Side-chain preferences of a minibinder against YbeY

The target is endoribonuclease YbeY from Methylobacillus flagellatus.

Target sequence: MPRLAMNVQYASEWDSLPNEKQFRKWARAALRVDTEATLRIVDEEEGRMLNRDYRGKDYATNVLTFPLEEEPWLVGDIILCAPVVAREAAEQNITLESHYAHLTVHGILHMHGYDHEDEHQAELMESIESFTMIQLGYPDPYSSEKRKR

Starting binder sequence: MEVDVSYKSDGKILDVVFSFRVNGERVLKVYMQFRIEEDGLDLQEIQAAIQKDENGKPKLTEEEADALIEEAKEYMANPEVVKEILEAIRANA

Structure prediction before any mutation:
Amino acid sequence: MPRLAMNVQYASEWDSLPNEKQFRKWARAALRVDTEATLRIVDEEEGRMLNRDYRGKDYATNVLTFPLEEEPWLVGDIILCAPVVAREAAEQNITLESHYAHLTVHGILHMHGYDHEDEHQAELMESIESFTMIQLGYPDPYSSEKRKR
Amino acid sequence: MEVDVSYKSDGKILDVVFSFRVNGERVLKVYMQFRIEEDGLDLQEIQAAIQKDENGKPKLTEEEADALIEEAKEYMANPEVVKEILEAIRANA
């Protein structure tokens, strides 16, 4: 079983945030290799600044991932923007807890090199996310099977 | 029946997803995780999900899904398939 060393940093004024044990549980469920991760929860100003400085986009996004090292084990950062996560959960009519779980799993998979760049890789990543979320006891975030034009 | 096989590996773990489709609509997903060994693939986990239509009804019976799951397992047990996957993984390493 892969090992997780995770440092959780609370840099947000929101008071309804998951605890460290929950974040570690969710991240551990998505591990593929030994991983050292820093997970930082931020407010909109810091989230906007990070997205601007590293991605060139001047708005806060729900999750940012920064893979830093691959040897001797995987090292990286995951940034979650609390107000964005809360807004999306409300808009999607899902629980805040399940949305944090999904974004944590998603961030870990991105850090491990999974992406949505092509149809096959998107299907792989989304399927792993779905099965991981079901294993954790949450609804499947991709349960809606709508046809695309 | 159409089938798409997607996989990714870090050299130690191989993740494989089978998407079975009828008329372009996915009816079943099968996920397998393998540990990569010198002499082959060691199955660690297998999960499957029968897709549901817009009314929430399963698109396959359990018997139909079981048959496709066995087909996916047989595909990954094929030495020629395993050899090709291992060669592709090593070429991209």
């Amino acid at each position: 079983m892969p090992r997780l060393a995770m440092n959780v940093q609370y840099a947000s004024e929101w008071d309804s945030l998951p605890n460290e044990k929950q974040f570690r549980k969710w991240a551990r469920a998505a591990l593929r290799v030994d991983t050292e991760a820093t997970l930082r929860i931020v407010d909109e100003e810091e989230g906007r600044m990070l997205n601007r400085d590293y991605r060139g986009k001047d708005y806060a996004t729900n999750v940012l991932t920064f893979p830093l090292e691959e040897e001797p084990w995987l090292v990286g950062d995951i940034i979650l923007c609390a107000p964005v996560v809360a807004r999306e959960a409300a808009e999607q009519n899902i629980t805040l807890e399940s949305h944090y779980a999904h974004l944590t799993v998603h961030g870990i998979l991105h850090m491990h090199g999974y992406d949505h760049e092509d149809e096959h890789q998107a299907e792989l990543m989304e399927s792993i996310e779905s099965f991981t979320m079901i294993q954790l006891g949450y609804p499947d975030p991709y349960s809606s099977e709508k046809r695309k034009r | 029946m159409e089938v798409d096989v997607s996989y990714k590996s870090d050299g130690k773990i191989l993740d494989v997803v089978f998407s079975f489709r009828v008329n372009g609509e996915r009816v079943l997903k099968v996920y397998m995780q393998f540990r990569i060994e010198e002499d082959g693939l060691d199955l660690q986990e297998i999960q499957a999900a029968i897709q549901k239509d817009e009314n929430g009804k399963p698109k396959l019976t359990e018997e139909e899904a079981d048959a496709l799951i066995e087909e996916a397992k047989e595909y990954m047990a094929n030495p020629e398939v395993v050899k090709e996957i291992l060669e592709a993984i090593r070429a991209n390493a």

All structures and changes in binding described here are computed predictions, and none has been measured.

Design 1. Mutating the binder's Ser6 to Leu seems, by prediction, to help binding relative to the start. On the binder's first strand, the serine lies against target His120 and hydrogen bonds to it. Leucine gives up the hydrogen bonding but keeps the packing and extends it to Glu123 and Leu124 of the same target helix. Covering more of the helix is probably worth more than the lost polar interaction. Leu6 is carried forward.

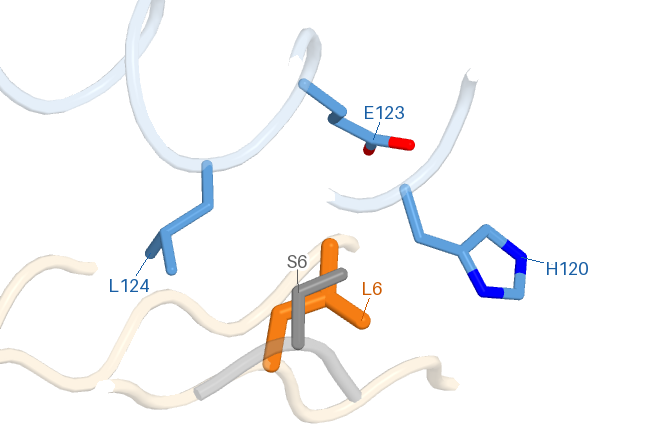
Binder Ser6 to Leu, with the old side chain in gray, the new one in orange, and target His120, Glu123 and Leu124 in blue. The close-ups each come from a single predicted structure, whose polar contacts are dashed; the text counts only contacts that most of the models share.

Design 2. The Ala49 to Leu variant outperforms the best design so far in predicted binding. Alanine, on the fourth strand, reaches only target Phe131, whereas leucine also meets Ile134, which suggests a gain from burying more nonpolar surface. Elsewhere, binder Lys29 gains a hydrogen bond to target Ser127, and binder Tyr31 loses its packing against target Ile128. Leu49 is kept.

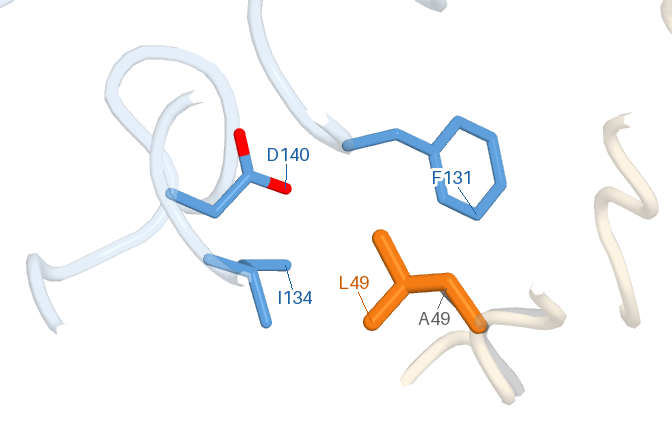
Binder Ala49 to Leu, with target Phe131, Ile134 and Asp140.

Design 3. Change Asp10 to Val and what you get is a large improvement in predicted binding. The aspartate, on the first strand, only grazes target Arg32, Val33, His112 and Tyr114, while valine settles against them all. A carboxylate is costly to take out of water, so a compact nonpolar side chain plausibly fits this patch better. Val10 joins Leu6 and Leu49 in the best design so far.

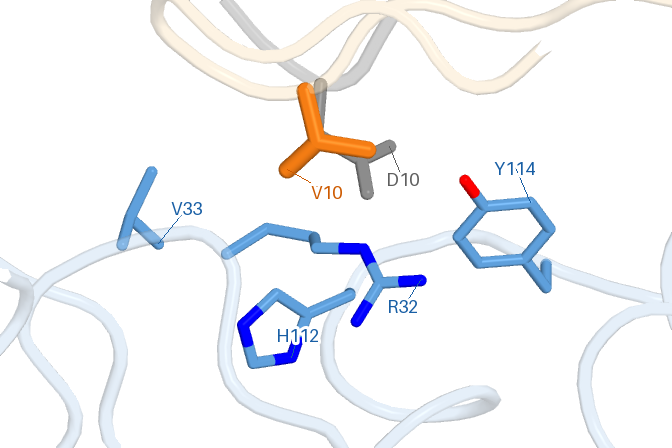
Binder Asp10 to Val, with target Arg32, Val33, His112 and Tyr114.

Design 4. With Tyr31 changed to Leu, the binder is expected to hold the target about as avidly as the best design so far. Both side chains rest on target Phe131 from the third strand. Leucine loses the tyrosine's hydrogen bond to target Arg32 and picks up packing against Ile128, and the two effects may cancel. Tyr31 stays.

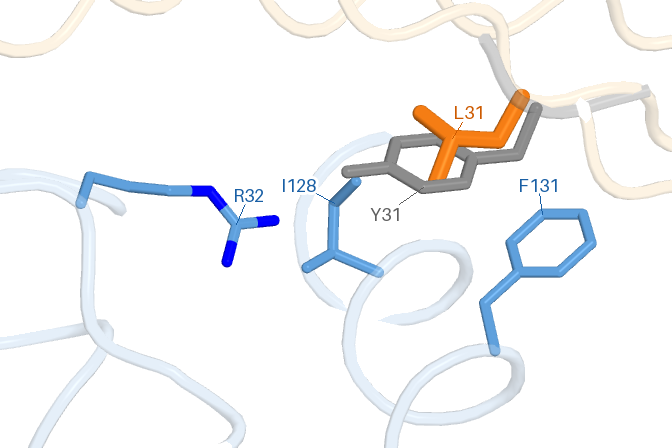
Binder Tyr31 to Leu, with target Arg32, Ile128 and Phe131.

Design 5. After Ile46 to Tyr, the computed affinity is about the same. Although the fourth strand contributes to the interface, neither side chain at this position makes lasting contact with the target. The mutation is not kept.

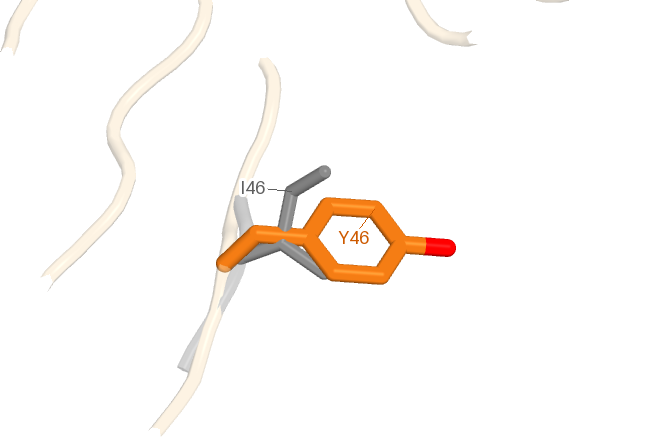
Binder Ile46 to Tyr, with no target residue near enough to draw.

Design 6. Mutating Asp15 to Lys appears to hurt predicted binding badly. From the second strand, the aspartate forms a salt bridge with target Arg32, hydrogen bonds to Tyr114 and leans on Ile128. Lysine still packs here, against Arg32 and Ile128, but loses both polar interactions and sets a positive charge beside the arginine. Trading attraction for repulsion is a likely part of the loss. Asp15 is retained.

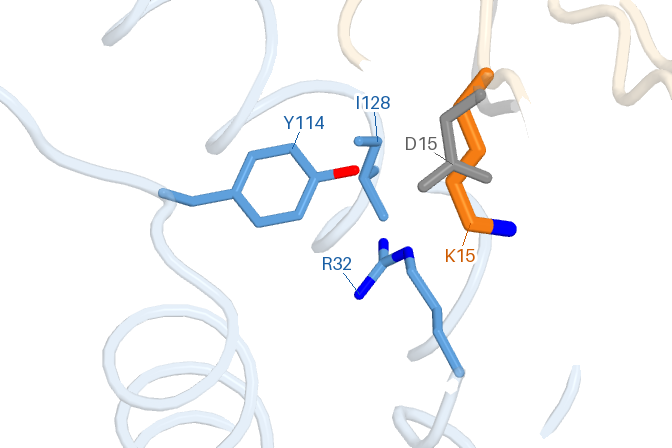
Binder Asp15 to Lys, with target Arg32, Tyr114 and Ile128.

Design 7. The Tyr7 to Phe variant parallels the best design so far in modelled binding. Either ring, on the first strand, only brushes target Leu124, so the hydroxyl that is removed apparently does little at the interface. Tyr7 remains.

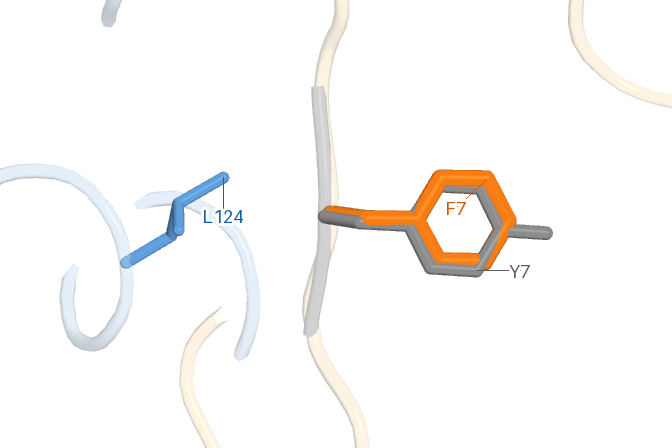
Binder Tyr7 to Phe, with target Leu124.

Design 8. Introduce Gln47 to Met and there is essentially no shift in predicted binding. The fourth-strand glutamine already lies against target Phe131. Methionine keeps that contact and also reaches Gln135, a helical turn farther along, but the extra packing seems to add little. Gln47 stays.

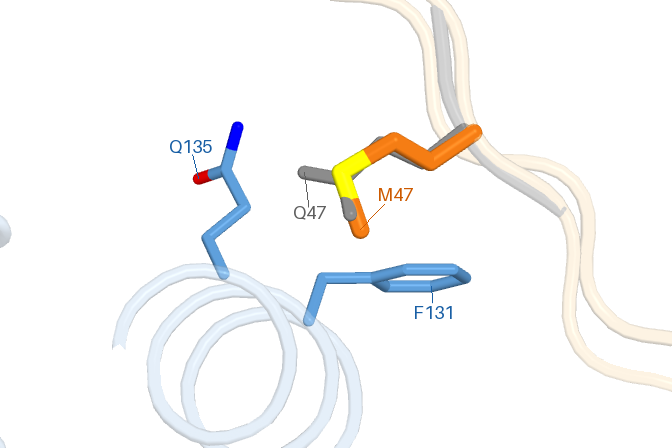
Binder Gln47 to Met, with target Phe131 and Gln135.

Design 9. The binder with Lys29 changed to Arg is predicted to bind about as tightly as the best design so far. Lysine, on the third strand, hydrogen bonds to target Ser127 and lies along Phe131. Arginine does both, packs against Ser127 as well and adds a salt bridge to target Asp140, while binder Arg26 loses its packing against target Glu123. A new salt bridge need not be a net gain, perhaps because both charges must shed water to pair. Lys29 is retained.

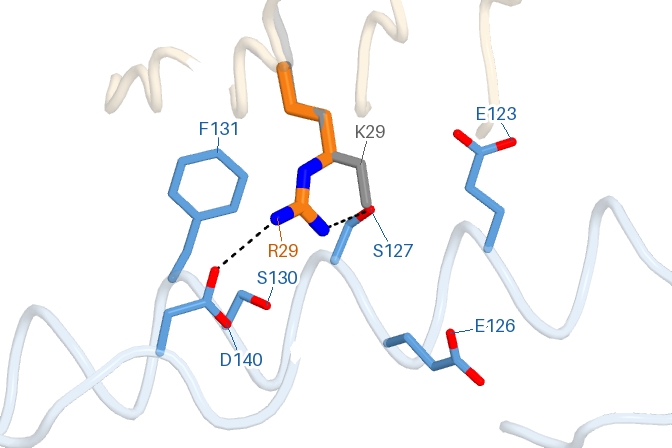
Binder Lys29 to Arg, with target residues including Glu123, Ser127, Phe131 and Asp140.

Design 10. After Asp53 to Val, predicted affinity is essentially unchanged. This residue sits in a binder loop, and neither version engages the target consistently. The same substitution mattered greatly at position 10, presumably because valine had a target surface to cover there. Asp53 stays.

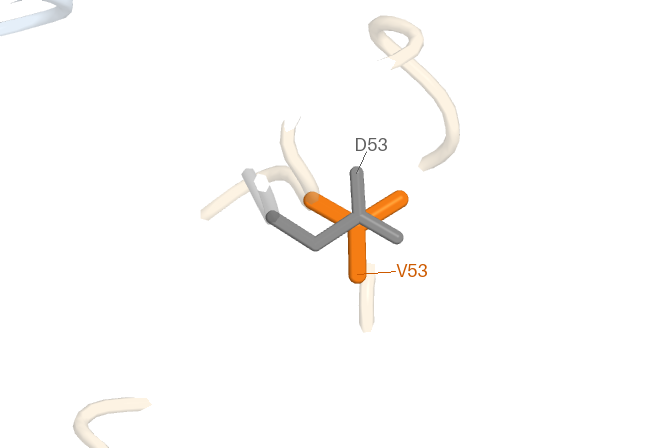
Binder Asp53 to Val, with no target residue close enough to show.

Design 11. Mutating Leu49 to Lys seems not to matter for computed binding. Lysine preserves the packing against target Phe131 and Ile134 and adds a salt bridge to Asp140. Its hydrocarbon stem probably stands in for leucine, and once again pairing with Asp140 brings no evident advantage. Leu49 remains.

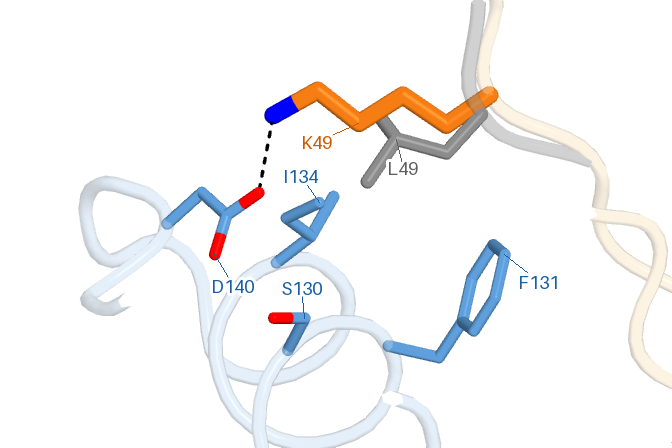
Binder Leu49 to Lys, with target Ser130, Phe131, Ile134 and Asp140.

Design 12. The Gln47 to Lys variant roughly matches the best design so far in predicted binding. Like glutamine, lysine rests on target Phe131, and it adds a hydrogen bond to Gln135. Glutamine, methionine and lysine fare alike here, which suggests that reaching Gln135 offers little. The mutation is set aside.

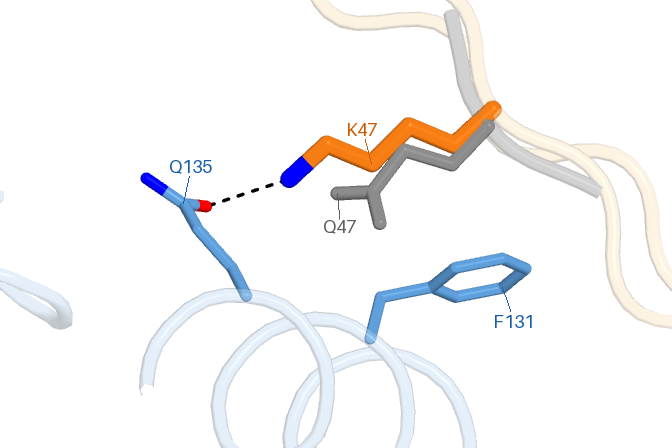
Binder Gln47 to Lys, with target Phe131 and Gln135.

Design 13. Change Arg35 to Asp and modelled binding stays about where it was. Neither residue at this third-strand position keeps in contact with the target. Unlike the charge reversal at position 15, this one has no direct partner across the interface, which may be why it is tolerated. Arg35 stays.

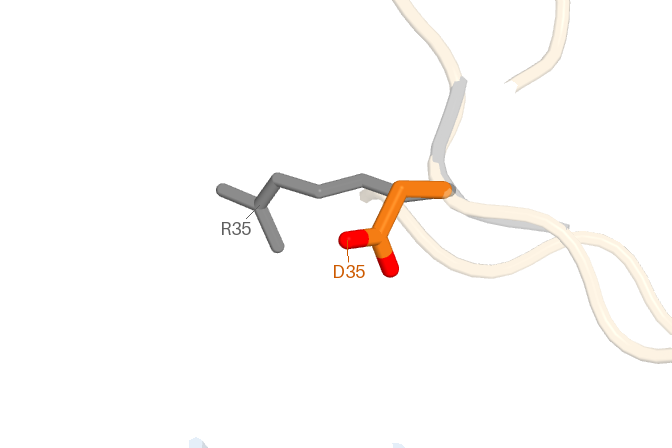
Binder Arg35 to Asp, with no target residue near enough to appear.

Design 14. With Lys29 changed to Leu, the binder is expected to bind about as avidly as the best design so far. Leucine still meets target Phe131 but cannot hydrogen bond to Ser127, and binder Arg26 again loses its packing against target Glu123. The hydrogen bond therefore looks dispensable, while contact with Phe131 is common to lysine, arginine and leucine. Lys29 is kept.

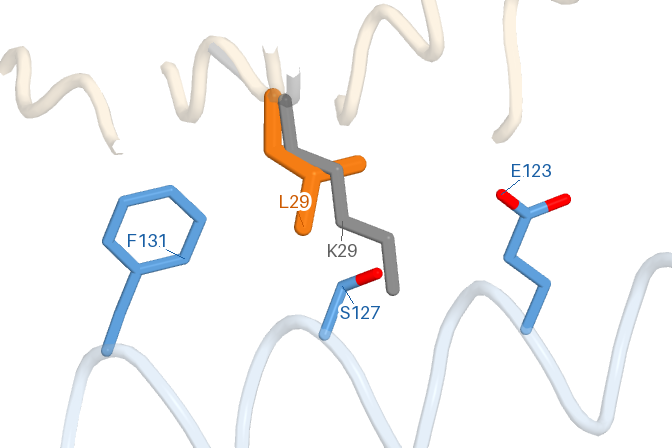
Binder Lys29 to Leu, with target Glu123, Ser127 and Phe131.

Design 15. After Leu49 to Met, the computed affinity is much the same. Methionine stays on target Phe131 but exchanges Ile134 for Ser130. Since leucine, lysine and methionine perform alike, leucine's advantage over alanine probably reflects a longer side chain covering more of the helix, rather than a specific need for Ile134. Leu49 stays.

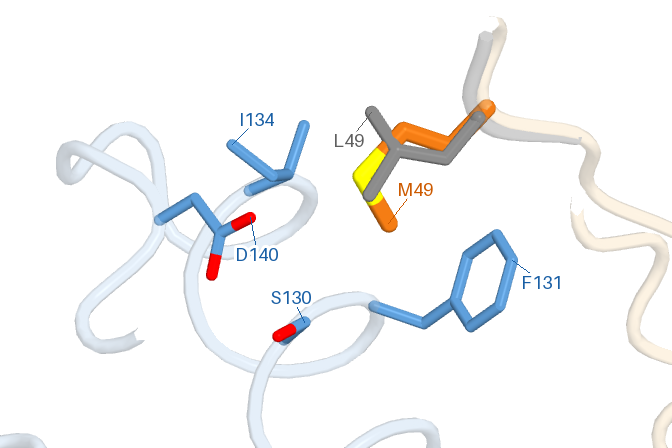
Binder Leu49 to Met, with target Ser130, Phe131, Ile134 and Asp140.

Design 16. Mutating Arg26 to Tyr appears to make no real difference to predicted binding. The third-strand arginine lies against target Glu123 and forms a salt bridge with it. Tyrosine keeps the packing and offers a hydrogen bond instead, apparently an even trade. Arg26 is retained.

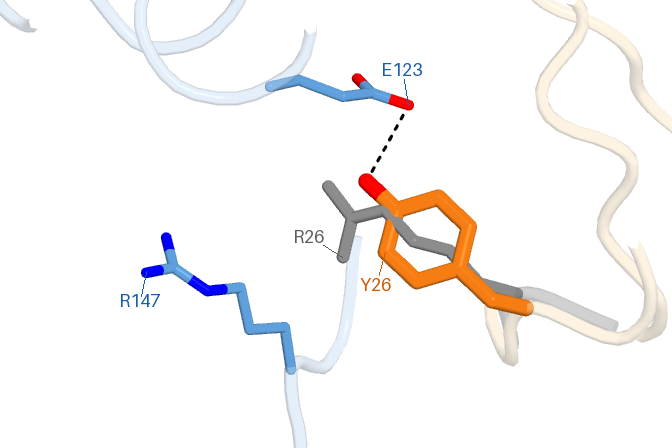
Binder Arg26 to Tyr, with target Glu123 and Arg147.

The best design overall is design 3, which combines Ser6 to Leu, Ala49 to Leu and Asp10 to Val. It is predicted to bind far better than the start, and its interface is modelled with confidence.

Final binder sequence: MEVDVLYKSVGKILDVVFSFRVNGERVLKVYMQFRIEEDGLDLQEIQALIQKDENGKPKLTEEEADALIEEAKEYMANPEVVKEILEAIRANA

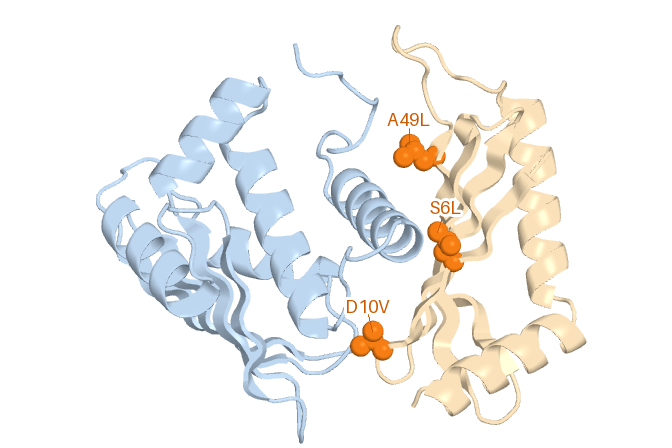
The whole final complex, with the target in pale blue, the binder in pale orange and the side chains that differ from the start as orange spheres.

Against this target, the predictions favor a binder whose strands lay nonpolar side chains along the helix bearing His120, Leu124 and Phe131, and against the neighboring patch around Arg32 and Tyr114. The largest predicted gain comes from valine in place of aspartate at binder position 10, facing that patch. Along the helix, leucine is favored over serine at position 6, and position 49 does better with more reach than alanine offers, whether from leucine, methionine or lysine.

At binder position 15, the predictions strongly favor aspartate over lysine, so keep the acid that pairs with target Arg32 and Tyr114, and avoid a positive charge there. Binder Asp10 and Asp15 both start near that arginine, but only Asp15 forms a salt bridge, so judge each acid by the contacts it makes.

Binder positions 29, 31 and 47 are more permissive, although every side chain tried there is large enough to reach target Phe131, and position 26 accepts arginine or tyrosine as a partner for target Glu123. Binder Ile13, Val17, Ser19 and Lys8 also line the interface, but their preferences are untested. The predictions give little reason to pursue extra contacts with target Gln135 or Asp140, or to alter binder positions 7, 35, 46 and 53, which scarcely meet the target.